The target was a DUF493 domain-containing protein from Desulfuromonas sp., or possibly a single domain of it. The binding site spanned the face of a sheet, nearby loops and an adjoining helix, with a mix of aromatic and positively charged side chains.

Target sequence: MTDSAVPEIEFPCDYTFKAFGPGNAGDAFRLAVKEAVNRSANCPDDAIRVRLSSGGKYSCVSALTHLTSKEQLYTIYRNLKSIDGLVYLL

Starting design, a helical minibinder of 87 residues: MEEEEEEIIIIEEYFETIWKLDLEALIDFLEEIEDMLDNSSIDNKKIKYKIKRVLREAKKLQKSGDDDEIITIKTAVVKILILLFKQ

A model of the two together, with the target as the first chain:
């Protein structure tokens, strides 16, 4: 989450979680992000995008998720934070 | 009240994270923030200008920046985050 304006989100909404992690883990980080989001929401494979950082050292996994409450947002944020190798979240 | 306490903890976590990032991760972080601002309808041209300047310096240092130069970049990123948080 950017450090701006979480209280200004109106629910329900479509929200994109962006998690940065290792770029050399094959599919493992994407799957970890998918699993973490899907504990509380429904985020299928076609709602998930992966890209590498400019030097390839990191990957950014973007998960487009339909949220119904602020509590759901914070729950997913906490789940994502617990992923091994997480670098940062937006 | 519960919102305020959680927001403070999240903000502190971002500041600590910035200090741990290498230049490649910092560049990627700023590029994502820039993209988010480009898709925003809010007037944020001042912050976008600051991001572009920091990105240029960070990319210049990527091959050979020393610790002091990287600390300067991290400090500039923290100042950008403060501006984003305060609007």

The binder's first helix lay along the target's helix, from Lys70 to Lys81, and its second crossed the sheet near target Phe20, Tyr58 and Tyr88. All structures and binding outcomes here were computed rather than measured. Each mutant was built from the running best and compared with it.

## Mutant 1

As a result of p.Glu6Lys, p.Ala25Tyr and p.Lys50Ala, much of the predicted affinity was lost. Binder Glu6 had rested against target Tyr74 and binder Ala25 against target Tyr58, while binder Lys50 had no regular partner. The mutant could not be placed reliably on the target. Added positive charge near a basic helix, or a bulky ring at position 25, might have been responsible. The starting design stayed.

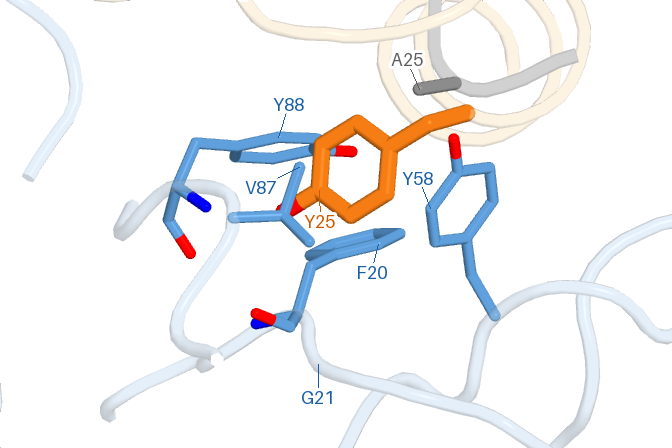
The p.Ala25Tyr change laid onto the earlier pose near target Phe20, Tyr58 and Val87, with the old side chain gray, the new one orange and target residues blue. Dashes in these pictures mark polar contacts in a single prediction; the description keeps to bonds found in a majority of the models.

## Mutant 2

With p.Glu3Asn, p.Glu24Asp and p.Phe85Thr, predicted binding diminished sharply, and the set was dropped. Binder Glu3 had formed a salt bridge with target Lys70. Binder Glu24 had hydrogen bonded to target Ser53 and the backbone of Gly55, Gly56 and Lys57, whereas binder Phe85 had no steady contact. No trustworthy pose emerged. Asparagine lacks the charge for that bridge, and the shorter aspartate may have fallen short of the loop.

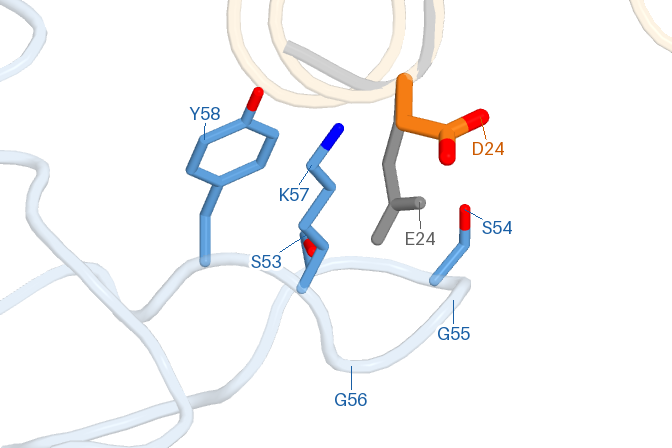
The p.Glu24Asp change laid onto the earlier pose, beside target Ser53 through Tyr58.

## Mutant 3

Carrying p.Glu3Met, p.Ile10Val and p.Met36His, the modelled complex appeared far less stable than the running best. The original residues had met target Lys70, Tyr77 and Leu90, respectively, but the mutant's placement was too uncertain to read. Removing a salt bridge, shortening a hydrophobic side chain and putting a polar ring beside leucine could each have hurt. None was kept.

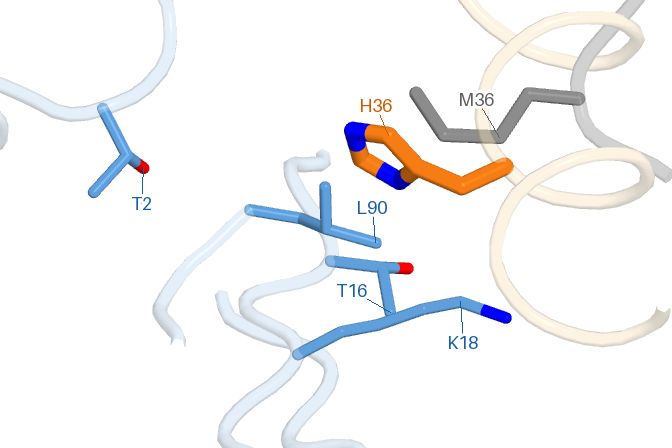
The p.Met36His change with target Thr16, Lys18 and Leu90.

## Mutant 4

The p.Asp28Leu variant was predicted to engage the target much more strongly than the running best did. In the binder's second helix, Asp28 had touched target Phe20 and Ser53 and paired with Arg51. Leucine gave up the salt bridge but nestled against all of these, along with Tyr58, Ser59 and Cys60. This patch probably suited a hydrocarbon better than a carboxylate, which is costly to strip of water.

The pose also shifted. Binder Phe29, Glu32 and Met36 reached target Phe20, Cys60 and Lys18, respectively, although some contacts with target Tyr74, Lys81 and Tyr88 lapsed. This mutant became the running best.

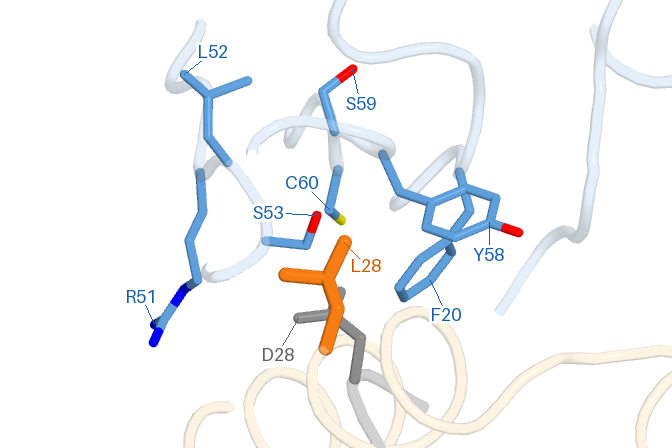
The p.Asp28Leu change among target Phe20, Arg51, Ser53, Tyr58 and Cys60.

## Mutant 5

The binder bearing p.Asp35Glu performed about like the running best in the prediction. This second-helix aspartate had paired with target Arg51, and the longer glutamate reached Lys18 as well. Water competes for exposed charges, which may explain why the extra bridge brought no clear benefit. Asp35 stayed.

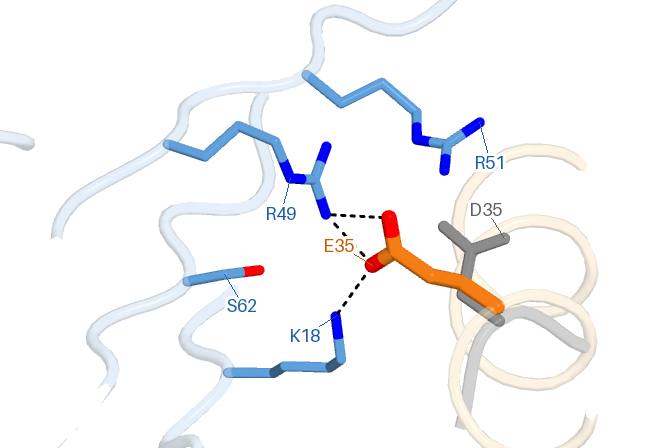
The p.Asp35Glu change near target Lys18, Arg49 and Arg51.

## Mutant 6

As a result of p.Phe29Val and p.Ile33Leu, predicted affinity was gained. In the second helix, valine kept the phenylalanine's contacts with target Phe20 and Tyr88 but let go of Leu90, which binder position 33 touched before and after. The binder shifted, bringing its Glu6 and Ile10 against target Tyr74 and its Glu6 into a salt bridge with target Arg78, while its Met36 left target Lys18. Less bulk may have let the first helix settle closer, though neither change was tested alone. Both were carried forward.

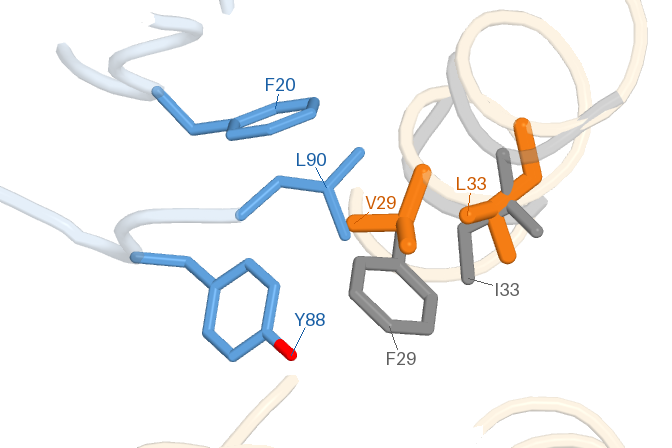
The p.Phe29Val and p.Ile33Leu changes with target Phe20, Tyr88 and Leu90.

## Mutant 7

With p.Glu13Asp and p.Ala25Ile, predicted binding was enhanced. In the first helix, Asp13 preserved the salt bridge to target Lys81. In the second, Ala25 had reached only target Tyr58, whereas isoleucine also met Phe20 and Val87. Filling that hydrophobic space seemed the likelier explanation, but the contributions could not be separated. The pair joined the running best.

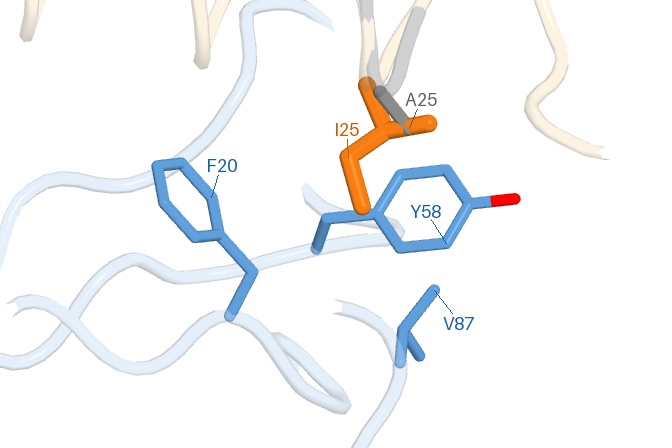
The p.Ala25Ile change with target Phe20, Tyr58 and Val87.

## Mutant 8

Carrying p.Glu57Met and p.Leu81Ile, the modelled complex appeared less stable than the running best. Position 57, in the binder's third helix, had no lasting target contact in either form. Leu81, in its fourth, had grazed target Tyr88 and Leu90, and isoleucine sat more firmly against Leu90. These contacts did not explain the decline, and both changes were discarded.

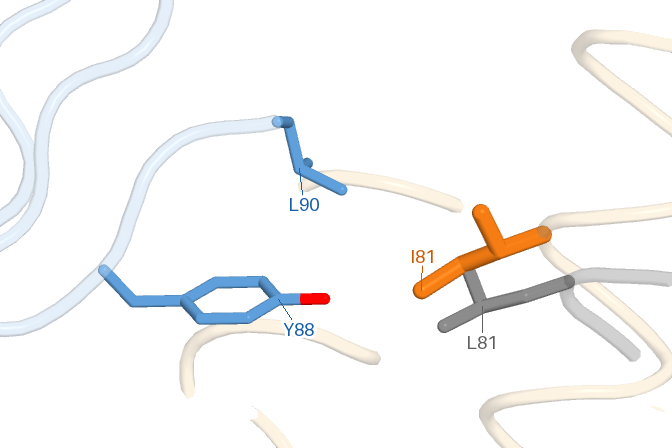
The p.Leu81Ile change near target Tyr88 and Leu90.

## Mutant 9

The variant with p.Met1Asn, p.Glu6Met and p.Lys86Asn was predicted to engage the target more strongly than the running best did. Binder Glu6 had touched target Tyr74 and paired with Arg78. Methionine surrendered the charge but lay against Tyr74, Tyr77 and Arg78, plausibly because a flexible, nonpolar chain fits well among aromatic rings. Neither new asparagine held a steady contact, and binder Lys86 had only brushed target Ala5. That pointed toward Met6 without isolating it. All three were carried forward.

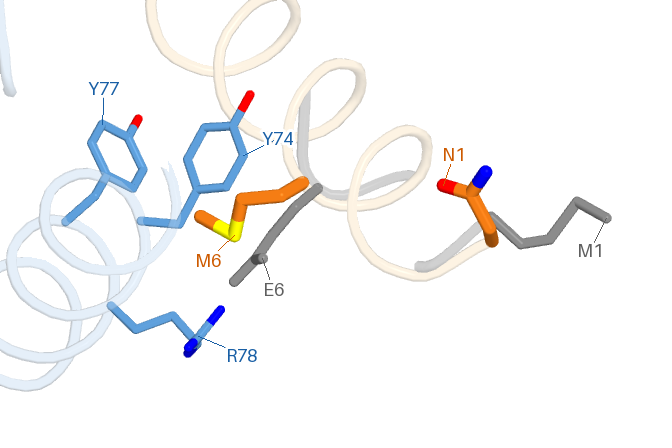
The p.Glu6Met and p.Met1Asn changes, shown with target Tyr74, Tyr77 and Arg78.

## Mutant 10

The binder bearing p.Ile18Leu underperformed the running best in the prediction. Both isomers touched target Tyr88 from the first helix. Elsewhere, binder Glu7 and Ile11 gained contact with target Val6, and binder Leu21 with target Tyr88, but binder Glu3 lost its salt bridge and contact with target Lys70. The different branching may have nudged the helix unfavorably. Ile18 stayed.

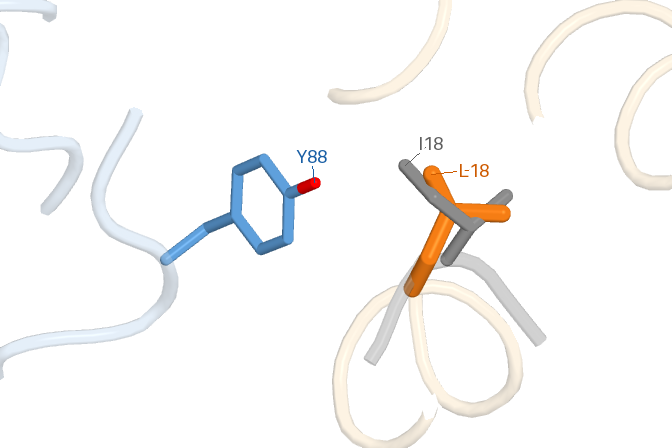
The p.Ile18Leu change beside target Tyr88.

## Mutant 11

As a result of p.Glu16Lys, predicted affinity was neither clearly gained nor lost. Although it sat in the binder's first helix, position 16 had no regular target partner with either side chain, which probably made the charge reversal tolerable. The running best was unchanged.

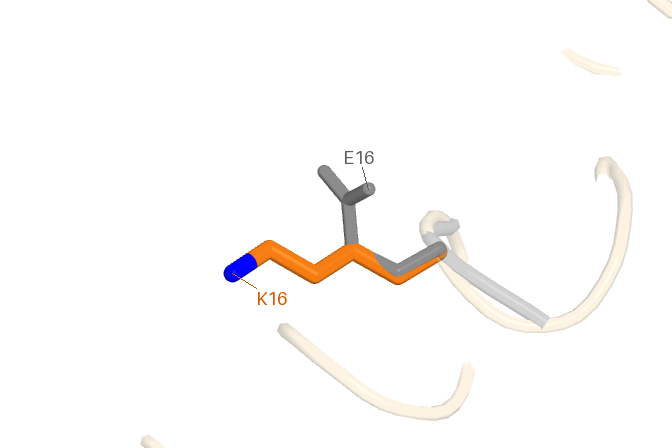
The p.Glu16Lys change, with no target residue close enough to be drawn.

## Mutant 12

With p.Ile18Leu, p.Asp35Glu and p.Asn44Asp, predicted binding diminished. Binder Leu18 kept the contact with target Tyr88, binder Glu35 turned glancing contacts with target Lys18 and Arg51 into salt bridges, and loop position 44 stayed clear of the interface. Binder Tyr14 and Leu21 also picked up target Leu89 and Tyr88, respectively. Since p.Ile18Leu had fared worse alone, it was the leading suspect. The set was dropped.

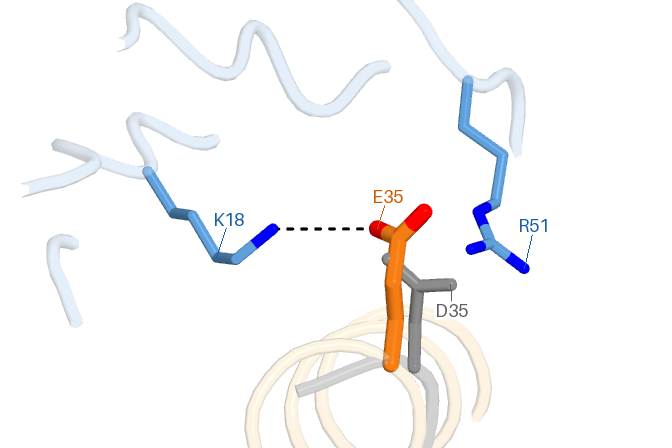
The p.Asp35Glu change with target Lys18 and Arg51.

## Mutant 13

Carrying p.Thr17Ile, p.Asp22Ser and p.Phe85Arg, the modelled complex appeared less stable than the running best. Binder position 17 still touched target Tyr88. In the loop after the first helix, Asp22 had paired with target Lys57 and hydrogen bonded to Tyr58, but serine merely skimmed Tyr58. Binder Phe85 had leaned on target Asp3 and Ala5, whereas arginine only brushed Ser4 and Ala5. The first helix also lost contacts with target Tyr74 and Arg78. Any of these losses could have mattered, and nothing was kept.

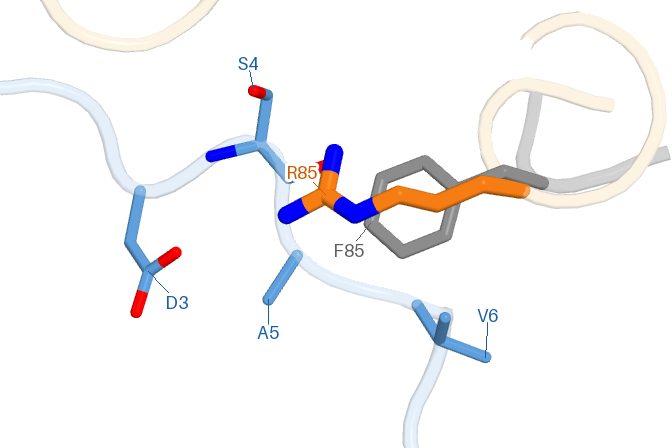
The p.Phe85Arg change near target Asp3, Ser4, Ala5 and Val6.

## Mutant 14

The variant with p.Ile47Leu and p.Lys60Arg was predicted to engage the target about as strongly as the running best did. Both were conservative changes in the third helix, without steady target contact before or after, so the interface probably felt little of them. Neither was adopted.

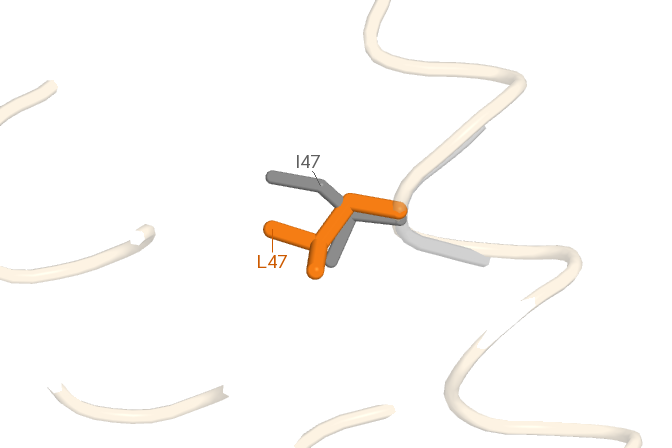
The p.Ile47Leu change, with no target residue near enough to show.

## Mutant 15

The binder bearing p.Leu21Val, p.Val29Thr and p.Asp35Glu underperformed the running best in the prediction. Loop position 21 still only grazed target Val87 and Tyr88. Binder Thr29 kept target Phe20 but traded nonpolar contact with Tyr88 for a hydrogen bond, and binder Glu35 bridged target Lys18, Arg49 and Arg51. Binder Tyr14 and Ile25 gained contacts around target Tyr88, while binder Glu3 lost target Lys70 and binder Ile10 lost target Tyr74. A hydroxyl may have suited the aromatic patch poorly, though it was not tested alone. The set was discarded.

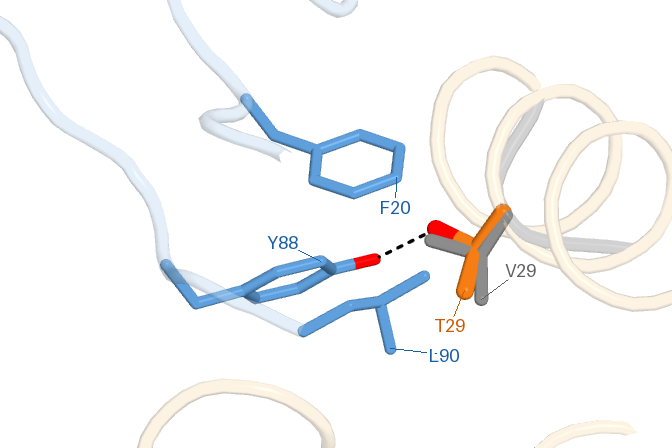
The p.Val29Thr change with target Phe20, Tyr88 and Leu90.

## Mutant 16

As a result of p.Ile11Ala, p.Tyr14Ile and p.Ile25Tyr, much of the predicted affinity was lost. Binder Ala11 no longer reached target Asp3. Binder Tyr14 had touched target Leu90 and made a backbone hydrogen bond with Tyr88, while isoleucine simply lay against Tyr88. Binder Tyr25 kept target Phe20, Tyr58 and Val87 and added a hydrogen bond to the Gly21 backbone. Despite fresh contacts elsewhere with target Val87 and Lys57, the first helix lost contacts with target Tyr74 and Arg78. As in mutant 1, tyrosine at position 25 may have been too bulky, but both times it had company. The running best stayed.

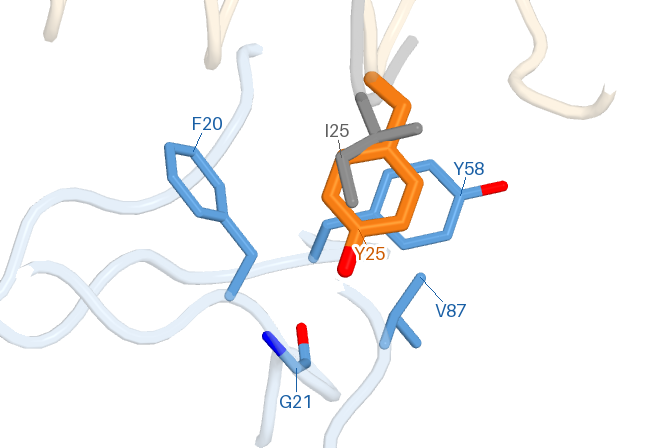
The p.Ile25Tyr change with target Phe20, Gly21, Tyr58 and Val87.

## Mutant 17

With p.Asp22Ile, p.Glu24Lys and p.Leu33Asn, predicted binding diminished greatly. The binder's two acids had gripped the target from Ser53 to Tyr58, and its Leu33 had covered target Leu90. No dependable placement was found. Isoleucine cannot form a salt bridge, lysine cannot accept hydrogen bonds from backbone amides, and asparagine is a poor partner for leucine, so each may have contributed. All were dropped.

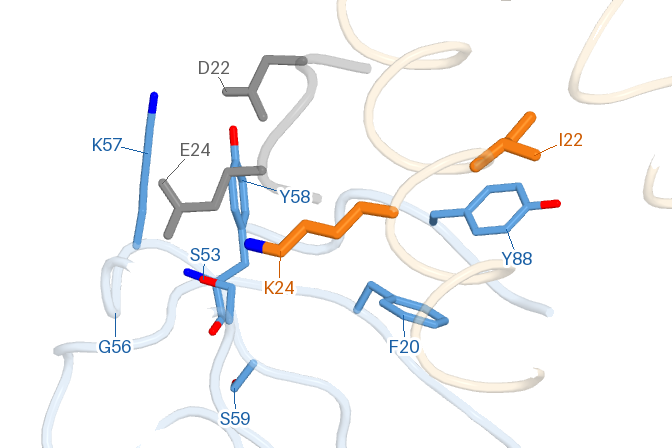
The p.Glu24Lys and p.Asp22Ile changes laid onto the earlier pose near target Ser53, Gly56, Lys57 and Tyr58.

## Mutant 18

Carrying p.Asp35Glu alone, the modelled complex appeared about as stable as the running best. Binder Asp35 had only lightly touched target Lys18 and Arg51, and glutamate formed salt bridges with both. As in mutant 5, extra charge pairing seemed to add little here, and the change was not kept.

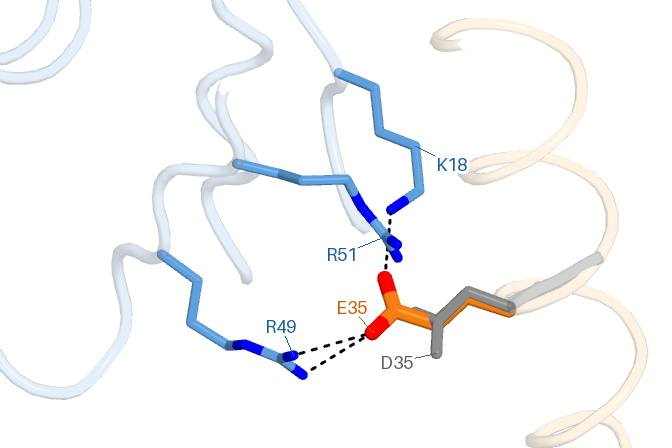
The p.Asp35Glu change beside target Lys18, Arg49 and Arg51.

## What this target wanted

The best design overall was mutant 9, which carried p.Met1Asn, p.Glu6Met, p.Glu13Asp, p.Ala25Ile, p.Asp28Leu, p.Phe29Val, p.Ile33Leu and p.Lys86Asn. It was predicted to bind far better than the starting design, with a confidently modelled interface.

Final sequence: NEEEEMEIIIIEDYFETIWKLDLEILILVLEELEDMLDNSSIDNKKIKYKIKRVLREAKKLQKSGDDDEIITIKTAVVKILILLFNQ

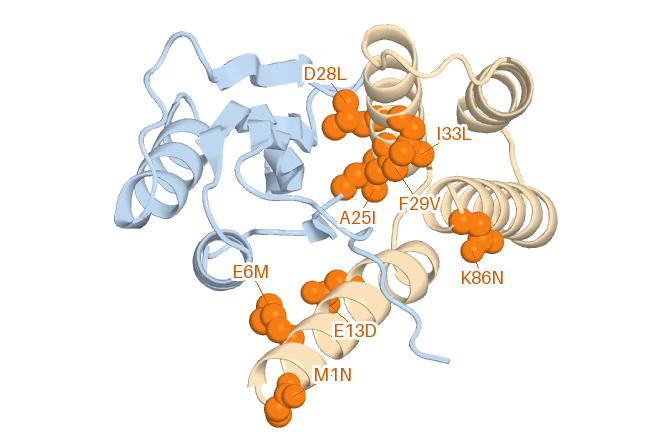
The whole final complex, with the target pale blue, the binder pale orange and side chains that differ from the start as orange spheres.

The predictions favored aliphatic side chains on the binder's second helix, against the sheet around target Phe20 and Tyr58. Leu28 had the clearest support, as a large gain from a lone change. Ile25, Val29 and Leu33 arrived in paired changes and extended that surface toward target Val87, Tyr88 and Leu90. On the first helix, the favored design set Met6 and Ile10 against target Tyr74 and Tyr77, with Ile18 preferred over leucine beside target Tyr88.

Acids surrounded this core. Binder Glu3 and Glu7 paired with target Lys70, Asp13 with Lys81, Asp22 with Lys57, and Glu32 with Lys18 and Arg51, while binder Glu24 held the backbone of the target's glycine-rich loop.

The predictions argued against replacing binder Glu3, Asp22 or Glu24, against tyrosine at position 25, and against polar residues at 29, 33 or 36, although all of that evidence came from combined changes. Extra salt bridges from position 35 offered no clear predicted gain.